The target is a DUF429 domain-containing protein from Desulfurococcales. Its site spans two helices and their adjoining loops, mixing nonpolar side chains with charged ones.

Target sequence: MHIAGLDLAAKEDRCSGFAVIRVNKPKPKLIFLKCLSTDYEIIGNIIKYGISLVAIDAPITPKPIMREVDRVMIKSGFKVFPPSFSWMKRLSQRAYNLYLTLRDLGIKIIETHPKSALISSRVNNVGKLCNLLGISIEGYEEIINRSKDLRDALISALVAYCYVMNTCVKVVKARDGEIYLIRELVISANG

Starting binder, a 64-residue helical miniprotein: FSEEFVRNKKAVKKFVKEFLDDVHSDVSDEELNKNKSKFYKRIAAHIDKGNLEFTRRFAKRISR

Predicted structure:
């Protein structure tokens, strides 16, 4: 089974980070982590790897306005931008069109926010998070260190992993949407 | 894409097959062909039942 994280850019001439995790045998492993540009490339890679679930770092909404789920995120202490900003409006439109297309192909889609997911996990970097989850990132360490867009894609794929395993997923839910994060994995040792 | 094209099931299926033929990989040929076949069946089902919104949206996303 293959799952993916997508750090979607608003425009097709910008980097959208794409991460693929093989969930099974012999252990979970990151097998793809690259920038993709166009929806052509994104859909092509989803088909290539037989992806069953994608966590998308973008507001999946037909209307680029503040949602109740956005308000719950803010009330919970997370820093999110409303979909009404012009670049967020474009991003949201692209995300929703991809969502409709992929849903109709039988692919499960969830919305995430990787910065918030890392915060909610109480783990301070993605490499440690992968290690705690038992996911091999062998061969990707340097790329992960160099690129925020690829780190965000990987964290989004970890949210997809937590969702599929139903072990580490946290959901922020409202009547108009759900945003998937990672539950606390490390209890702070204080003095 | 014209509405005439979108309603032409045979032409749309040909366009989708051309897109799938352009999908290449360092995964095994067996795995790649299995994945392409699975998704093609789903795409073709929407085209065959006349889901024009899907057909228009999908054709646009896979156009260069």
């Amino acid at each position: 089974m293959h799952i993916a994280g997508l750090d979607l850019a608003a425009k097709e001439d910008r980097c959208s980070g794409f991460a693929v995790i093989r969930v099974n045998k012999p252990k979970p492993k990151l097998i793809f982590l690259k920038c993709l540009s166009t929806d052509y490339e994104i859909i092509g890679n989803i088909i290539k790897y037989g992806i069953s679930l994608v966590a998308i770092d973008a507001p999946i909404t037909p209307k680029p306005i503040m949602r109740e789920v956005d308000r719950v995120m803010i009330k919970s202490g997370f820093k999110v931008f409303p979909p009404s900003f012009s670049w967020m409006k474009r991003l949201s439109q692209r995300a929703y069109n991809l969502y409709l297309t992929l849903r109709d192909l039988g692919i499960k889609i969830i919305e995430t926010h990787p910065k918030s997911a890392l915060i909610s996990s109480r783990v301070n970097n993605v490499g440690k998070l992968c290690n705690l989850l038992g996911i091999s990132i062998e061969g990707y360490e340097e790329i992960i260190n160099r690129s925020k867009d690829l780190r965000d894609a990987l964290i989004s794929a970890l949210v997809a992993y937590c969702y599929v395993m139903n072990t580490c997923v946290k959901v922020v839910k409202a009547r108009d949407g759900e945003i998937y994060l990672i539950r606390e994995l490390v209890i702070s040792a204080n003095g | 894409f014209s509405e005439e094209f979108v309603r032409n099931k045979k032409a749309v299926k040909k366009f989708v097959k051309e897109f799938l033929d352009d999908v290449h990989s360092d995964v095994s040929d067996e795995e790649l062909n299995k994945n392409k076949s699975k998704f093609y069946k789903r795409i073709a089902a929407h085209i065959d039942k006349g889901n024009l919104e899907f057909t228009r949206r999908f054709a646009k996303r896979i156009s260069r």

All structures and outcomes here reflect a computer model's view of the interface, and none is a laboratory measurement. Edits are always to the binder, and each mutant is built on and compared with the running best, initially the starting design.

## Mutant 1

Problem: Binder F19 lies against target Y40, I43, G44 and I47, and binder R64 hydrogen-bonds to Y40. With F19H and R64G, is binding tightened or loosened?

Solution: Greatly loosened, by the look of the prediction. H19 reaches only Y40, and G64 loses the hydrogen bond. Polar histidine probably covers this nonpolar patch poorly, though either edit could be responsible.

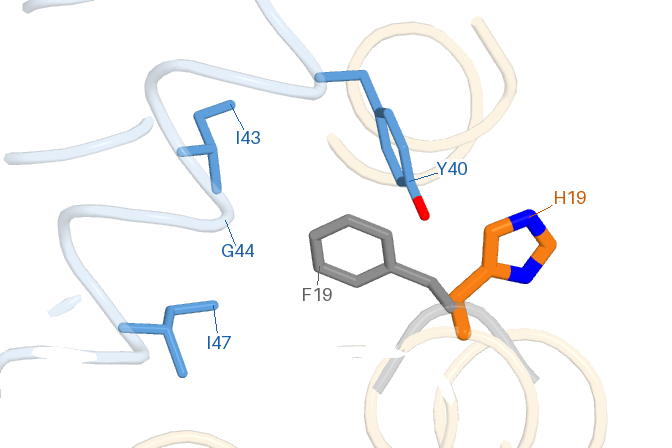
F19H beside target Y40, I43, G44 and I47, with the old side chain gray, the new one orange and target residues blue. Throughout, dashed lines are the polar contacts of just the one model drawn; the text counts only contacts that most of the models share.

## Mutant 2

Problem: Binder K36 grazes target I47, while binder F39 nestles among target I47, G50, L105 and I107. If built, would a K36L, F39R mutant beat the running best?

Solution: Probably not; it is predicted to fall far short. The model finds no reliable placement for the binder. Putting charged arginine into a hydrophobic patch is a plausible cause.

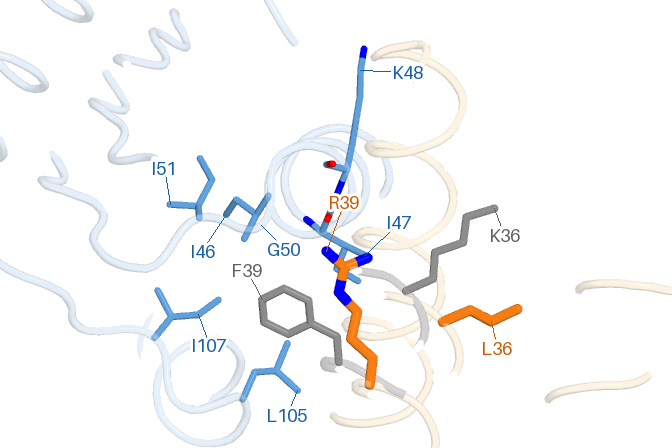
F39R and K36L, overlaid on the earlier pose, near target I47, G50, L105 and I107.

## Mutant 3

Problem: Binder F39 occupies that same patch, and binder R42 rests on target L105, hydrogen-bonding to its backbone. Do F39Y and R42K reduce affinity?

Solution: Yes, predicted affinity drops sharply. Both edits are conservative, yet no dependable pose emerges, so there are no contacts to explain the loss.

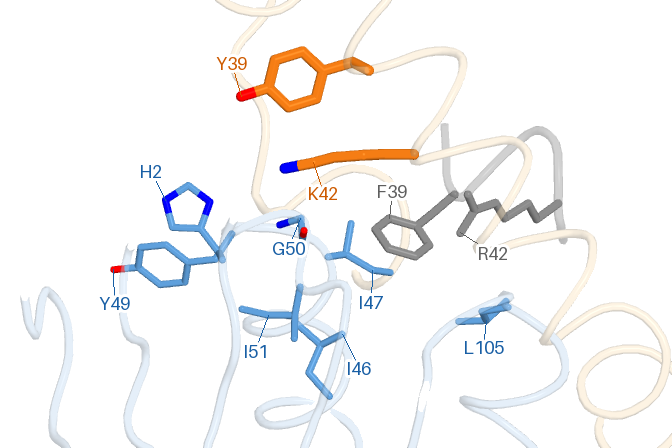
F39Y and R42K, overlaid on the earlier pose, near target I47, G50, I51 and L105.

## Mutant 4

Problem: In binder helix 4, A59 has no lasting target contact, while R61 touches target I43 and forms a salt bridge with target D39. What is the likely effect of A59V and R61M?

Solution: A predicted gain in binding, making this the running best. M61 gives up the salt bridge but still touches D39 and I43, keeps a backbone hydrogen bond to target Y40, and adds target N97, L98 and T101. V59 makes no steady contact. Flexible, nonpolar methionine may fit better between the target helices, although the edits are not tested separately.

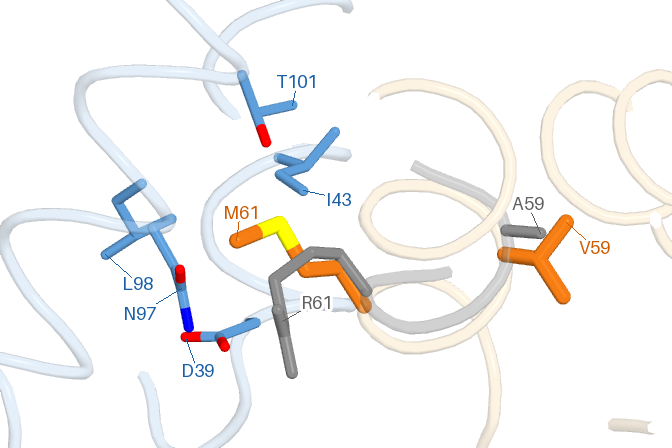
R61M and A59V with target D39, I43, N97, L98 and T101.

## Mutant 5

Problem: Binder F39 now touches target I47, L105 and I107, and binder R42 still holds L105. Is the F39Y, R42K mutant a stronger binder on this background?

Solution: Yes, it is predicted to be stronger, and becomes the running best. Both residues keep their contacts, and Y39 adds a hydrogen bond to the backbone of target I51, which may help. The same pair fares badly in mutant 3, so its effect apparently depends on the helix 4 edits.

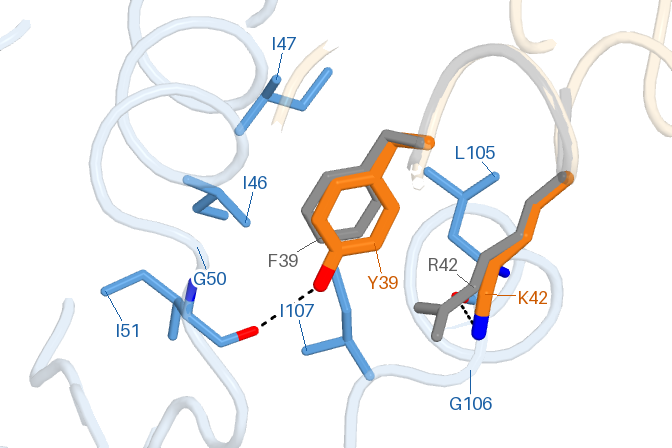
F39Y and R42K with target I47, I51, L105 and I107.

## Mutant 6

Problem: Binder H24 brushes target K48, with which binder D26 forms a salt bridge. Binder R57 touches target N97 and L100, hydrogen-bonds to T101 and pairs with D104. With H24F, D26Y and R57K, is binding tightened or loosened?

Solution: Tightened, according to the model, and all three edits carry forward. F24 lies against target I47 and K48, Y26 has no steady contact, and K57 keeps only L100. The new nonpolar packing may outweigh the lost salt bridges.

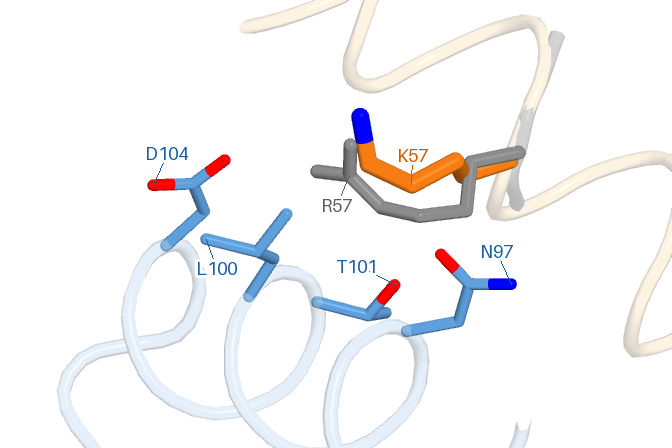
R57K with target N97, L100, T101 and D104.

## Mutant 7

Problem: Binder N35 hydrogen-bonds to the backbone of target K48, and binder F58 presses on target I43 and T101. Would an N35T, F58H mutant outdo the running best?

Solution: Probably not; its computed binding is far weaker. T35 loses the hydrogen bond, and H58 only skims T101. Threonine may be too short to reach the backbone, and histidine too polar to replace phenylalanine.

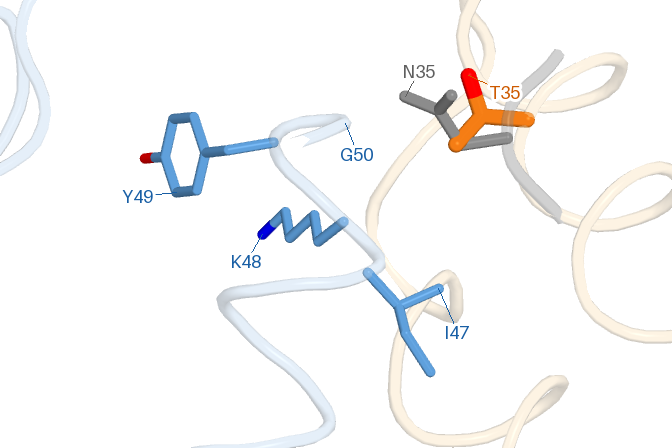
N35T with target I47, K48, Y49 and G50.

## Mutant 8

Problem: Binder L20 touches target I47, binder K57 touches target L100, and binder M61 spans both target helices. Do L20A, K57A and M61H reduce affinity?

Solution: No, modelled affinity seems steady, and the running best stays. The alanines lose those contacts, while H61 keeps methionine's partners and adds hydrogen bonds to target D39, T101 and the N97 backbone. Gains and losses may cancel.

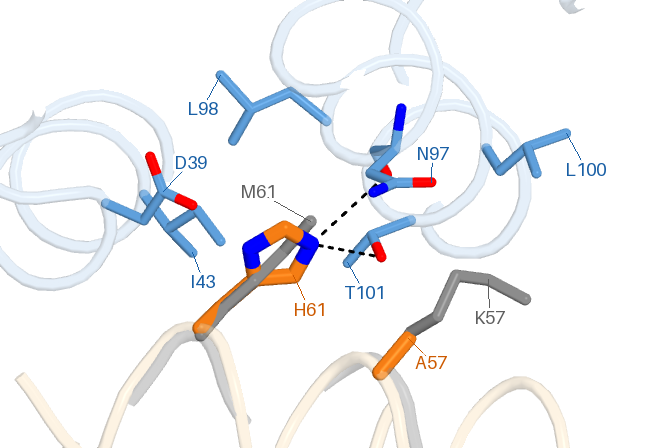
M61H and K57A with target D39, I43, N97, L100 and T101.

## Mutant 9

Problem: Binder N35 bonds to the target's K48 backbone, and binder H46 rests on target D104 while bonding to its backbone. What is the likely effect of N35M and H46N?

Solution: A large predicted loss in binding. M35 touches target G50 but makes no hydrogen bond, while N46 keeps its bond and loses the packing. Binder V27 and L32 also leave target K48 and Y49, suggesting that N35 helps hold this region in place.

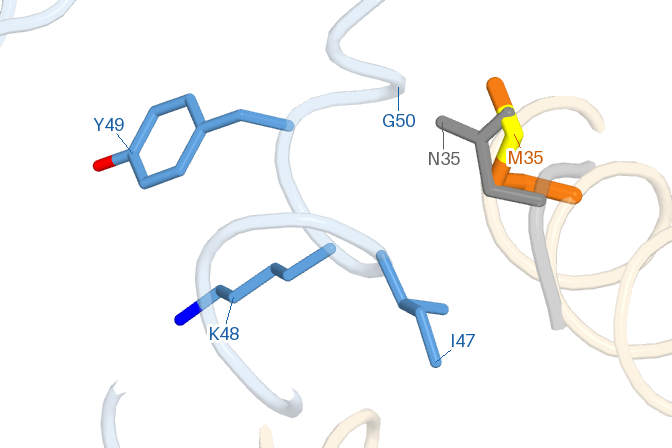
N35M with target I47, K48, Y49 and G50.

## Mutant 10

Problem: Binder loop residue V27 leans on target K48, and binder Y39 sits against target I47, L105 and I107. Is the V27I, Y39L mutant a stronger binder?

Solution: No, it is expected to be much weaker. I27 scarcely reaches K48, L39 misses I107, and binder N35 loses its hydrogen bond. Leucine probably cannot fill the space that an aromatic ring does, though V27I may contribute.

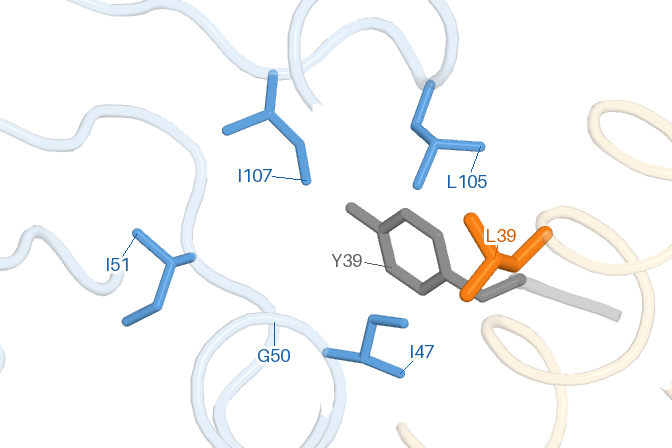
Y39L with target I47, L105 and I107.

## Mutant 11

Problem: Binder F19 covers target Y40, I43 and G44, and binder L32 meets target Y49. With F19W and L32S, is binding tightened or loosened?

Solution: Loosened, the prediction suggests. W19 adds target I47 and a hydrogen bond to the Y40 backbone, but S32 leaves Y49 and binder N35 loses its bond. The small serine may remove support, or the bulky tryptophan may shift the binder.

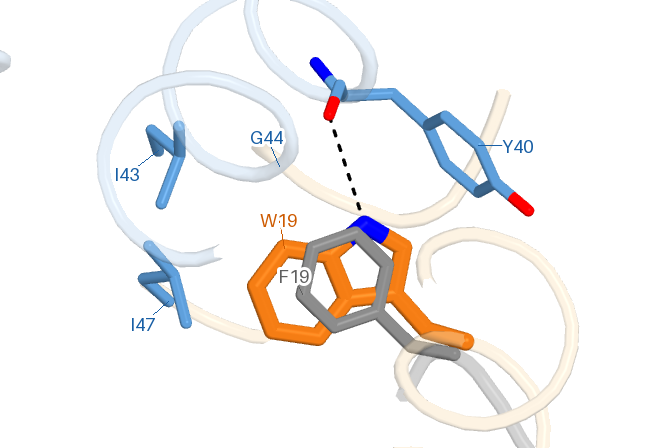
F19W with target Y40, I43, G44 and I47.

## Mutant 12

Problem: Binder F24 touches target I47 and K48, binder Y39 touches target I47, L105 and I107, and binder I43 grazes I47 and L105. Would a mutant with F24M, Y39R and I43M beat the running best?

Solution: Probably not; it is predicted to trail far behind, with no trustworthy pose. The echo of mutant 2 points to arginine being ill suited to position 39, although neither mutant isolates it.

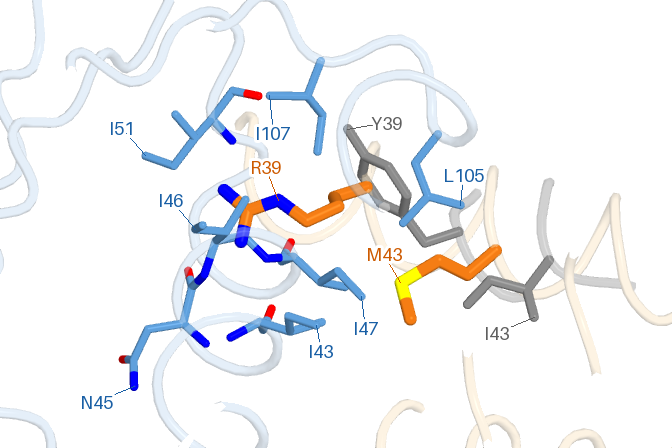
Y39R and I43M, overlaid on the earlier pose, near target I47, I51, L105 and I107.

## Mutant 13

Problem: Binder F19 rests on target Y40, I43 and G44, and binder V27 on target K48. Do F19Y and V27Y reduce affinity?

Solution: Yes, computed affinity decreases. Y19 hydrogen-bonds to the Y40 and G44 backbones but packs against Y40 alone, and Y27 has no steady contact. The new bonds seemingly do not repay the lost packing.

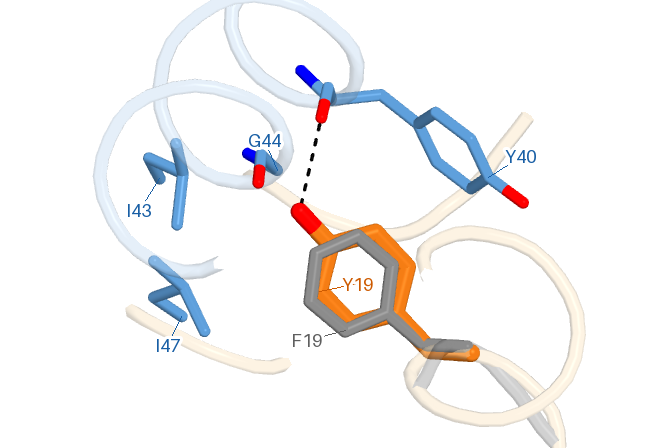
F19Y with target Y40, I43, G44 and I47.

## Mutant 14

Problem: Binder V6, in helix 1, has no regular target contact, and binder K57 touches target L100. What is the likely effect of V6L and K57R?

Solution: No real change in predicted binding, so neither edit is kept. L6 stays out of the interface, while R57 regains target N97, the T101 hydrogen bond and the D104 salt bridge. These polar links may only just repay the cost of shedding water.

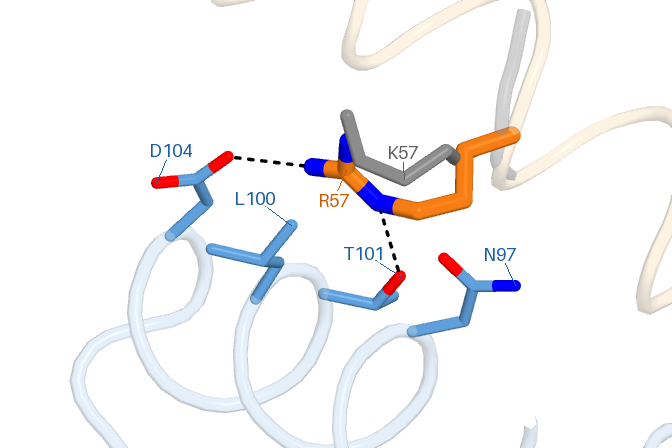
K57R with target N97, L100, T101 and D104.

## Mutant 15

Problem: Binder L32 lies against target Y49, and binder I43 lightly meets target I47 and L105. Is the L32N, I43T mutant a stronger binder?

Solution: No, it is modelled as weaker. N32 leaves Y49, T43 only brushes L105, and binder N35 loses its hydrogen bond. More polar residues here may seat helix 3 less firmly.

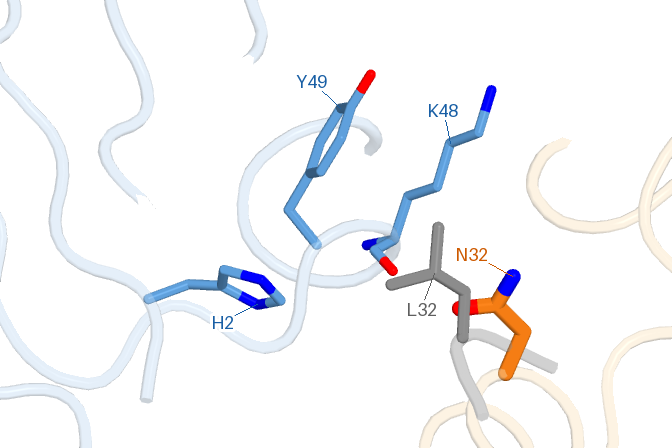
L32N with target H2, K48 and Y49.

## Mutant 16

Problem: Binder N35 and H46 hydrogen-bond to the backbones of target K48 and D104, respectively. With N35L and H46F, is binding tightened or loosened?

Solution: Markedly loosened, in the model. L35 touches target K48 and G50, and F46 touches D104, but both hydrogen bonds disappear. Nonpolar contact seems a poor substitute where the target's backbone offers a polar partner.

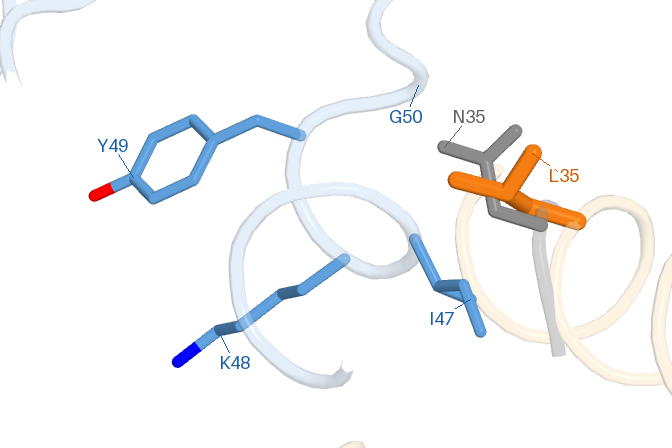
N35L with target I47, K48, Y49 and G50.

## Mutant 17

Problem: Binder E53 makes no consistent target contact, and binder K57 rests on target L100. If built, would an E53K, K57R mutant beat the running best?

Solution: Probably not; they are predicted to be even, and the running best stays. K53 finds no partner, while R57 again adds target N97, T101 and D104. As in mutant 14, these contacts appear to bring little.

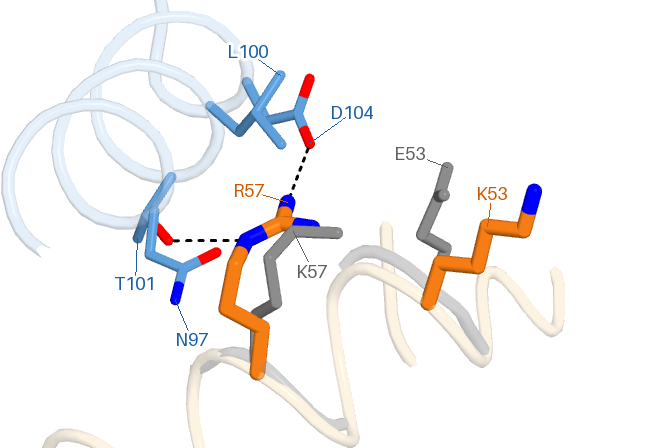
K57R and E53K with target N97, L100, T101 and D104.

## Mutant 18

Problem: Binder K42 touches target L105, and binder K57 touches target L100. Do K42F and K57F reduce affinity?

Solution: Yes, predicted affinity falls steeply. The binder adopts a different pose, with F42 against target I43, T101 and L105, and F57 against target Y40 and E41. Extra aromatic surface may encourage a competing, poorer arrangement.

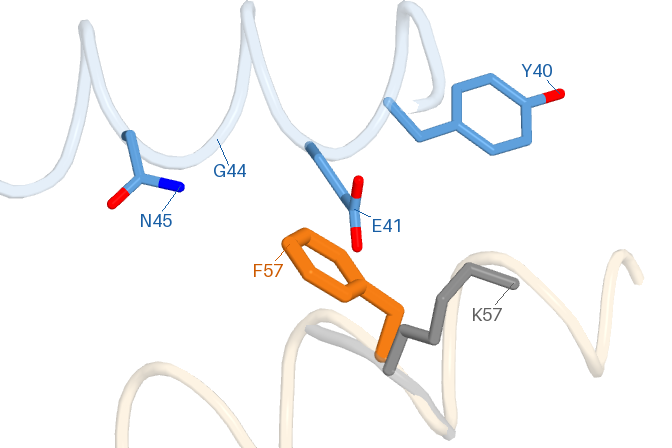
K57F, with the old binder overlaid on the new pose, near target Y40, E41, G44 and N45.

## The overall best

Mutant 6 is the overall best, with far better predicted binding than the start and a confidently modelled interface. It carries H24F, D26Y, F39Y, R42K, R57K, A59V and R61M.

Final sequence: FSEEFVRNKKAVKKFVKEFLDDVFSYVSDEELNKNKSKYYKKIAAHIDKGNLEFTRKFVKMISR

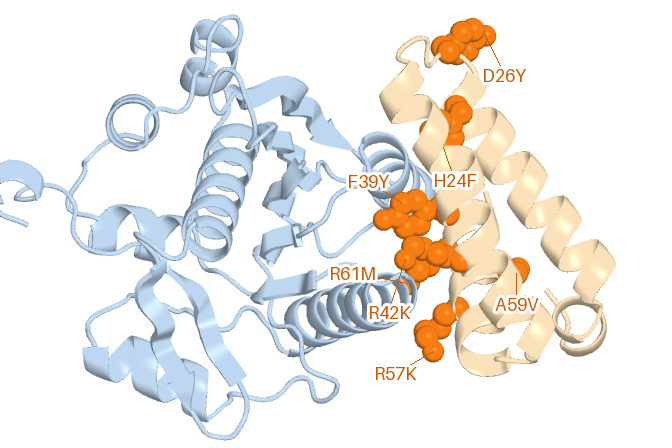
The final complex, with the target pale blue, the binder pale orange and side chains that differ from the start as orange spheres.

Because every mutant combines edits, lessons about single positions are inferences. The predictions favor aromatic cover for the target's nonpolar surface: binder F19 over target Y40, I43 and G44, binder F24 over I47 and K48, binder Y39 among I47, L105 and I107, and binder F58 over I43 and T101. Binder V27 and L32 extend this packing to target K48 and Y49. At binder position 61, they favor a side chain that reaches both target helices, such as methionine or perhaps histidine.

Among polar contacts, the predictions favor keeping hydrogen bonds to the target's backbone, especially from binder N35 and possibly from H46. Salt bridges from binder positions 26, 57 and 61 look dispensable, and lysine and arginine serve about equally at 57. The binder changes they disfavor are arginine or leucine at 39, replacing F19 or N35, small polar residues at 32, and phenylalanines at both 42 and 57.